# Minibinder mutations against an HNH domain-containing protein

The target is an HNH domain-containing protein from Chloroflexota.

Target sequence: MSRKNELRNQLYERDGTKCHYCGIEEKDFVPIWGEFYGGKKRGPTLEVDRKDNRRGHEIENCVLACAVCNNAKSDRFAYDEFRRSGNVIREIWQQRKAKPSQS

Starting minibinder: SEELEDLISRLLVQVRVQARQEGKYSEEQIKEIEESFKKKLSKVYESDLSEDEKEDEMFDLYFKMVELIENYGGGKEFEYLLNN

In silico complex, binder last:
């Protein structure tokens, strides 16, 4: 098993299967993203994100993030900045879950 | 290939985590889930598909397994679906 996979496995064991920023669960990617779901390659499951891009891949500096949050944060936001954006994205996902059905 | 073997190992951990966080499976059931998933992944690994097709199938199997884990809580129908 590669060192990258070891870190990923440790993060799953530590944090579970939800995005650190927006809280979307892996099992909800298809239902919540629906017609916008296009991630067959690197996006089908959570990705490793470094909180501080200037530091290495220490487990304390890493979280799991969905493709939406991982791509949006990239290297363009400080961690604390993107935490606020993640909260707004979380609210949007919660609204989608609340009204997908009329019954 | 080394990349597919790494993917198999990674997805097995993810299935274990998914099963544990549902909170309704014993450790014995989680082990059975892992073994069933491993057998399904091995069949894809051994197949004549291309590397990209194998990768796609393995992710498809993962999400099918996650759906099974979420929607069933053990019992005879779960065991049947798990083994077939």
């Amino acid at each position: 098993m590669s060192r990258k996979n070891e870190l990923r496995n440790q993060l799953y064991e530590r944090d579970g299967t939800k995005c650190h920023y927006c809280g979307i669960e892996e099992k909800d990617f298809v239902p919540i993203w629906g017609e916008f779901y296009g991630g067959k390659k690197r996006g089908p499951t959570l990705e490793v994100d470094r909180k501080d891009n200037r530091r290495g891949h220490e487990i304390e500096n890493c979280v799991l993030a969905c493709a939406v949050c991982n791509n949006a944060k990239s290297d363009r936001f400080a961690y604390d900045e993107f935490r606020r954006s993640g909260n707004v994205i979380r609210e949007i996902w919660q609204q989608r879950k609340a009204k997908p059905s009329q019954s | 290939s080394e990349e597919l073997e790494d993917l198999i190992s990674r997805l097995l951990v993810q299935v274990r985590v998914q099963a544990r966080q549902e909170g309704k499976y014993s450790e014995e059931q989680i082990k059975e889930i892992e073994e069933s998933f491993k057998k399904k992944l091995s069949k894809v690994y051994e197949s004549d598909l291309s590397e990209d097709e194998k990768e796609d199938e393995m992710f498809d199997l993962y999400f099918k397994m996650v759906e099974l884990i979420e929607n069933y809580g053990g019992g005879k129908e779960f065991e049947y679906l798990l083994n077939n």

Every structure here, and every gain, loss or tie in binding, is computed rather than measured.

## Step 1: Arg16 to Pro

The Arg16 to Pro variant is predicted to bind far more weakly than the baseline, the best design so far, which here is the starting sequence. Arg16, in binder helix 1, forms a salt bridge with target Glu13, whereas the variant cannot be reliably placed on the target. Proline removes the charge and lacks the backbone NH that a helix needs, and either could be responsible. Arg16 stays.

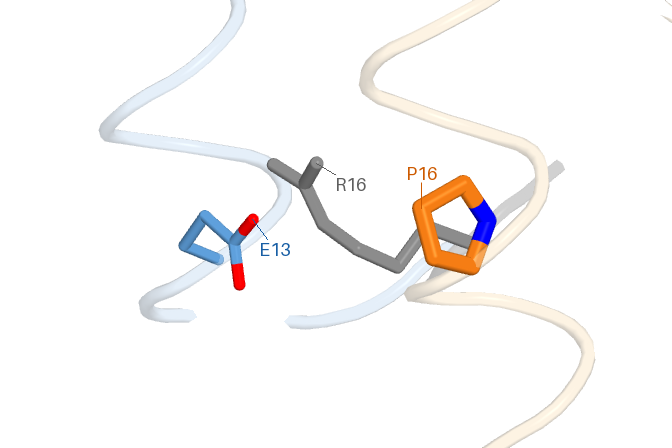
Arg16 to Pro overlaid on the baseline pose near target Glu13, with the old side chain gray, the new one orange and target residues blue. Dashes in these pictures mark polar contacts in a single prediction; the text goes by what most predictions agree on, which may be fewer bonds.

## Step 2: Arg10 to Asn

With Arg10 to Asn, predicted recognition of the target improves. This helix 1 arginine hydrogen-bonds to target Thr45 but lies against target Arg8, bringing like charges together. Asparagine instead hydrogen-bonds to target Asn9, and binder Asp6 gains hydrogen bonds to target Ser2. Relief of the repulsion and the new bonds probably outweigh what is lost. Asn10 joins the baseline.

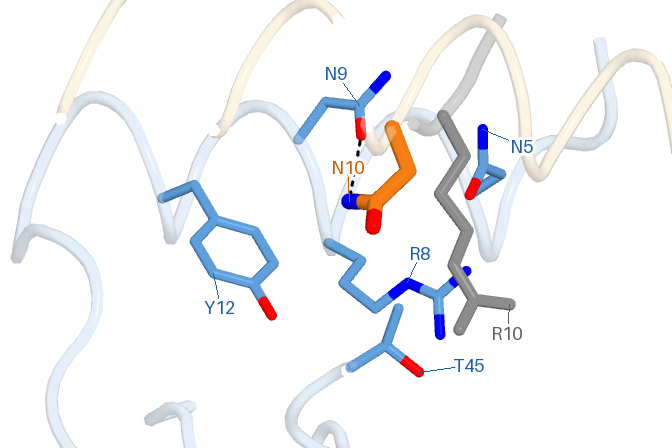
Arg10 to Asn, with target Asn5, Arg8, Asn9, Tyr12 and Thr45.

## Step 3: Asp6 to Gln

Asp6 to Gln leaves the design a weaker binder in the prediction. Early in helix 1, Asp6 rests against target Met1 and Asn5 and hydrogen-bonds to target Ser2 and Asn5. Glutamine keeps the packing without those bonds. Binder Ser9 and Asn10 also lose their bonds to target Asn9, though others form nearby, so the longer side chain may be shifting this part of the helix. Asp6 stays.

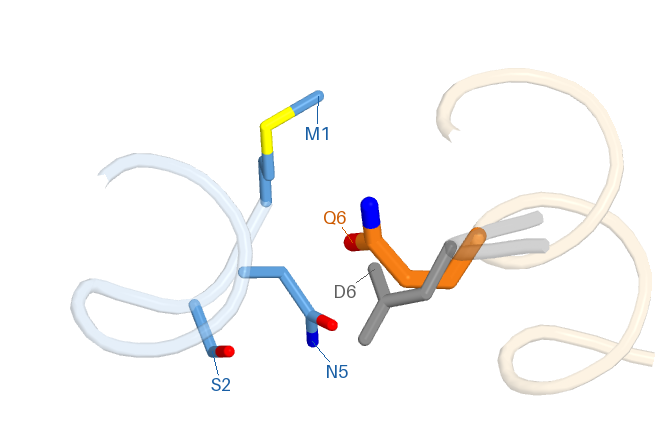
Asp6 to Gln, with target Met1, Ser2 and Asn5.

## Step 4: Asp60 to Gln

Carrying Asp60 to Gln, the binder is about unchanged in computed binding. Asp60, in helix 3, has no consistent partner on the target, and glutamine only grazes target Lys41. The position seems too peripheral for this swap to matter, and the mutation is not kept.

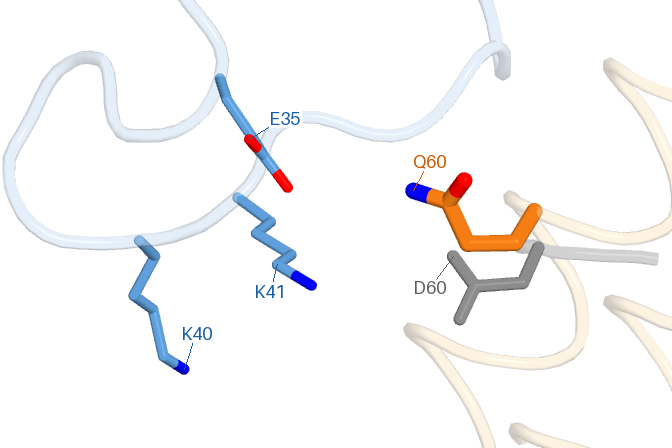
Asp60 to Gln, with target Glu35, Lys40 and Lys41.

## Step 5: Arg20 to Leu

For the Arg20 to Leu variant, modelled binding is much weaker than the baseline's, with no dependable bound structure. Arg20, in helix 1, only brushes target Glu13, so its contacts do not explain so large a drop. A positive charge near that glutamate may help even without a steady salt bridge. Arg20 stays.

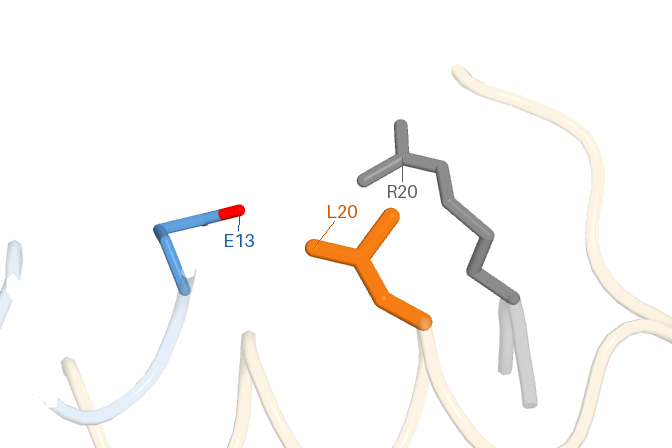
Arg20 to Leu, with target Glu13.

## Step 6: Asp6 to Asn

In the Asp6 to Asn variant, predicted recognition is essentially intact. Asparagine gives up aspartate's contacts with target Met1 and Ser2, but still sits against target Asn5 and hydrogen-bonds to it. Glutamine also loses the Ser2 bonds yet fares worse, which suggests that a short side chain matters more here than the negative charge. The baseline keeps Asp6.

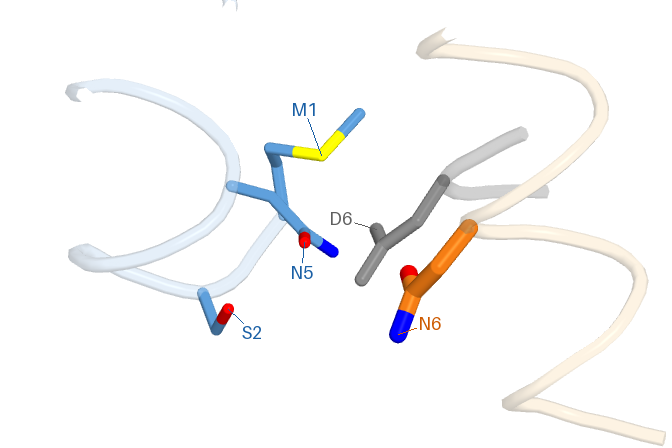
Asp6 to Asn, with target Met1, Ser2 and Asn5.

## Step 7: Val13 to Tyr

Val13 to Tyr is expected to make a far weaker binder. Val13, in helix 1, nestles against target Asn9 and Glu13, while the tyrosine variant finds no convincing binding mode. The large ring probably cannot fit where the two helices meet so closely. Val13 stays.

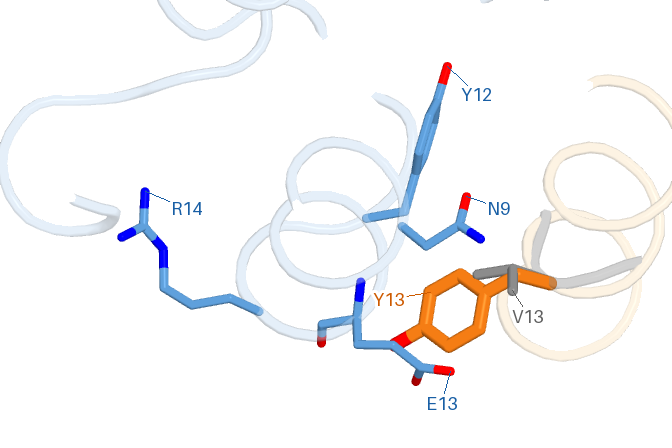
Val13 to Tyr overlaid on the baseline pose, with target Asn9, Tyr12, Glu13 and Arg14.

## Step 8: Glu70 to Val

With Glu70 to Val, the binder is improved in predicted binding. Glu70, in helix 3, both packs against target Lys27 and forms a salt bridge with it, and valine retains just the packing. An exposed salt bridge is often worth little, and valine may suit the lysine's hydrocarbon stem. The gain could also be indirect, since binder Asn10 now meets target Arg8 and binder Val17 meets target Tyr12, although binder Asp6 lets go of target Ser2. Val70 is carried forward alongside Asn10.

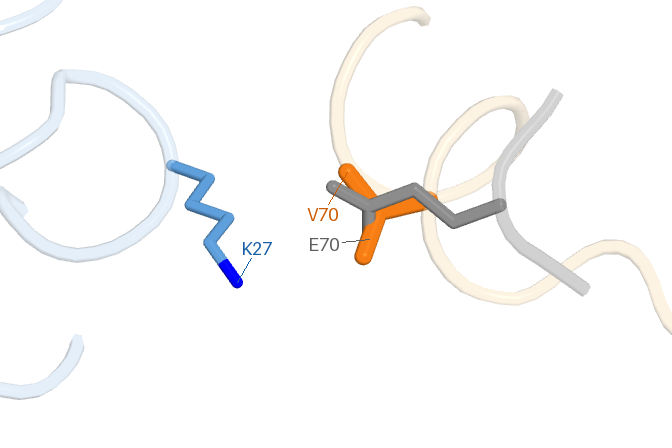
Glu70 to Val, with target Lys27.

## Step 9: Gln21 to Asn

The Gln21 to Asn variant has weaker computed binding than the baseline. From helix 1, Gln21 hydrogen-bonds to target Thr17, including its backbone. Asparagine, one carbon shorter, merely skims target Gly16 and Thr17, and binder Gln18 also loses its bond to that threonine. The amide apparently needs glutamine's reach, and a new salt bridge from binder Arg20 to target Glu13 does not compensate. Gln21 stays.

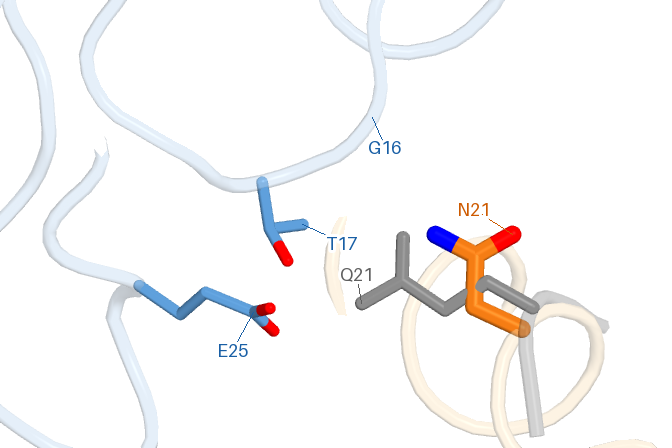
Gln21 to Asn, with target Gly16, Thr17 and Glu25.

## Step 10: Phe59 to Leu

With Phe59 to Leu, modelled recognition of the target is much the same. Phe59, in helix 3, lies against target Thr45. Leucine instead leans on target Arg42 in the same loop, as binder Phe63 now does too. The loop seems to offer a smaller hydrophobic residue another place to rest. The baseline keeps Phe59.

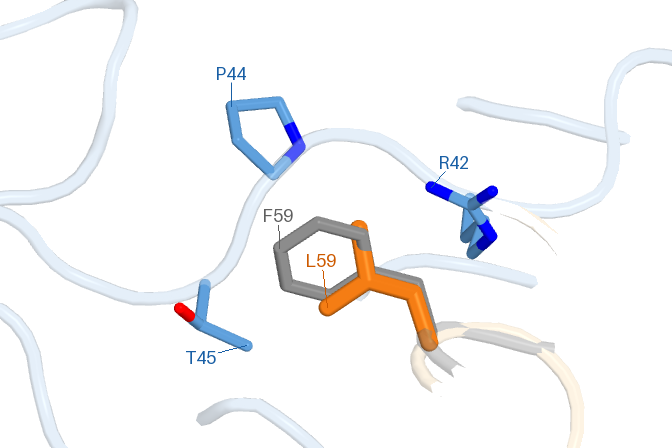
Phe59 to Leu, with target Arg42, Pro44 and Thr45.

## Step 11: Val17 to Trp

Val17 to Trp leaves a far weaker binder by prediction, with no trustworthy placement on the target. Val17, in helix 1, fits among target Tyr12, Glu13, Gly16 and Thr17, where a target helix gives way to a loop. That niche is likely too tight for an indole ring. Val17 stays.

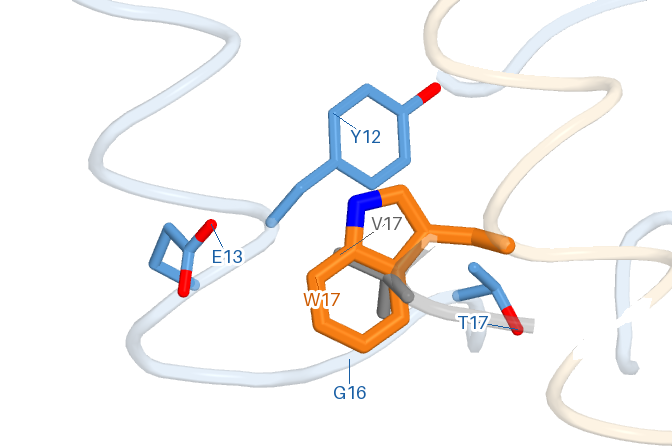
Val17 to Trp, with target Tyr12, Glu13, Gly16 and Thr17.

## Step 12: Arg16 to Glu

Carrying Arg16 to Glu, the binder is severely impaired in predicted binding, and its bound position is uncertain. The mutation replaces the salt bridge partner of target Glu13 with a like charge. Glutamate, unlike proline, is comfortable in a helix, so the two results together point to the positive charge as important. Arg16 stays.

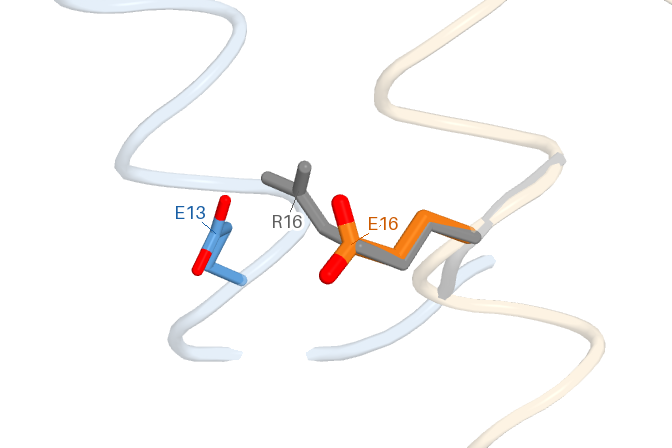
Arg16 to Glu overlaid on the baseline pose, with target Glu13.

## Step 13: Phe59 to Met

For the Phe59 to Met variant, expected binding is on par with the baseline. Methionine preserves phenylalanine's contact with target Thr45 and adds target Pro44. As with leucine, the aromatic ring appears dispensable when another hydrophobic side chain covers this loop. The mutation is not kept.

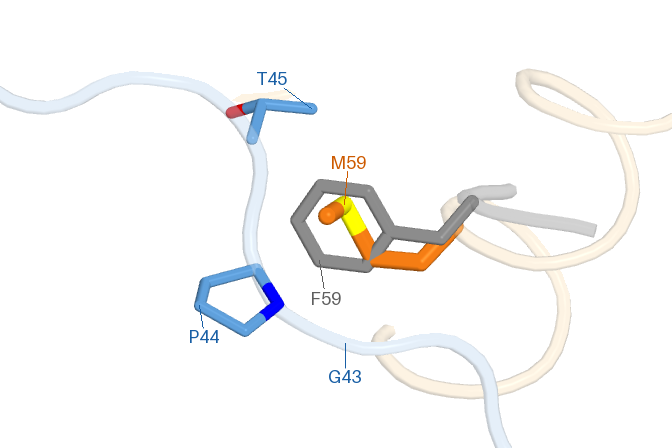
Phe59 to Met, with target Gly43, Pro44 and Thr45.

## Step 14: Gln18 to Val

In the Gln18 to Val variant, predicted recognition is better. Gln18, in helix 1, lies against target Thr17 and hydrogen-bonds to it, whereas valine hardly reaches it, so the local contacts do not explain the gain. Farther along the helix, binder Asp6 recovers a hydrogen bond to target Ser2 and binder Ser9 one to target Asn9, while binder Val17 loses contact with target Tyr12 and Thr17. The helix may be settling into a more favorable position. Val18 joins the baseline.

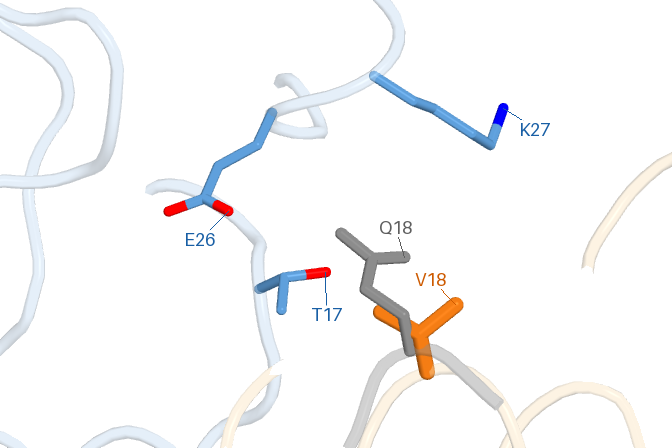
Gln18 to Val, with target Thr17, Glu26 and Lys27.

## Step 15: Gln21 to Arg

Gln21 to Arg makes a much weaker binder in the model, with no credible bound arrangement. In this baseline, Gln21 has only glancing contact with target Gly16 and Thr17, so lost hydrogen bonds cannot be the explanation. Arginine may be too bulky beside this loop, just as asparagine seems too short. Gln21 stays.

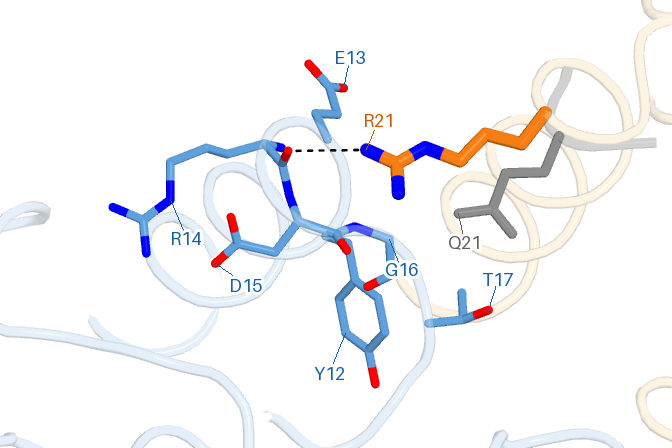
Gln21 to Arg, with target Tyr12, Glu13, Arg14, Asp15, Gly16 and Thr17.

## Step 16: Asn10 to Lys

With Asn10 to Lys, the binder is greatly impaired in computed binding and cannot be positioned with certainty. Asn10 hydrogen-bonds to target Asn9 and rests against target Tyr12. Lysine removes that amide and returns a positive charge to the neighborhood of target Arg8. Both lysine and arginine fare worse than asparagine, consistent with repulsion, though charge alone does not explain why the original arginine still allows a bound model. Asn10 stays.

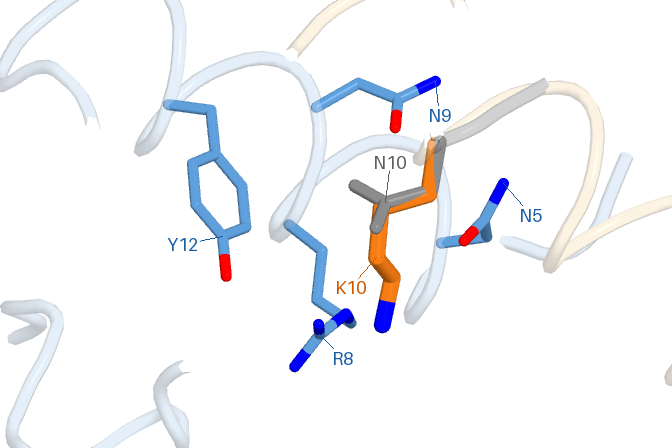
Asn10 to Lys overlaid on the baseline pose, with target Asn5, Arg8, Asn9 and Tyr12.

## The resulting design

The best design combines Arg10 to Asn, Glu70 to Val and Gln18 to Val. It is predicted to bind far better than the starting sequence, and its interface is modelled with confidence.

Final minibinder: SEELEDLISNLLVQVRVVARQEGKYSEEQIKEIEESFKKKLSKVYESDLSEDEKEDEMFDLYFKMVELIVNYGGGKEFEYLLNN

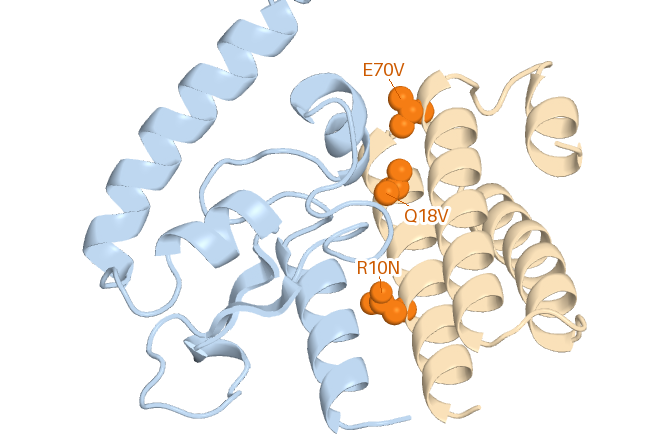
The whole final complex, with the target pale blue, the binder pale orange and the side chains that differ from the start as orange spheres.

## What the target wants from a binder

Along binder helix 1, the predictions favor short polar residues followed by compact hydrophobic ones. Asp6, Ser9 and Asn10 hydrogen-bond to target Ser2, Asn5 and Asn9, and binder Gln14 to target Tyr12. Position 6 accepts Asp or Asn, and position 10 prefers the neutral amide. Binder Val13 and Val17 fit closely against target Asn9, Glu13 and Gly16. Arginine is favored at binder position 16, opposite target Glu13, and also at 20. Valine is preferred at 18 and glutamine at 21, despite their light contacts.

In helix 3, the predictions favor hydrophobic coverage of the target loop around Pro44 and Thr45, with Phe, Leu or Met at binder position 59. Binder Tyr62 and Phe63, both untested, share that surface and reach target Glu26. At binder position 70, valine against target Lys27 is preferred to a salt bridge.

The changes to avoid, according to the predictions, are large aromatics at binder positions 13 and 17, positive charge at 10, loss of the arginines at 16 and 20, a longer side chain at 6, and either Asn or Arg at 21.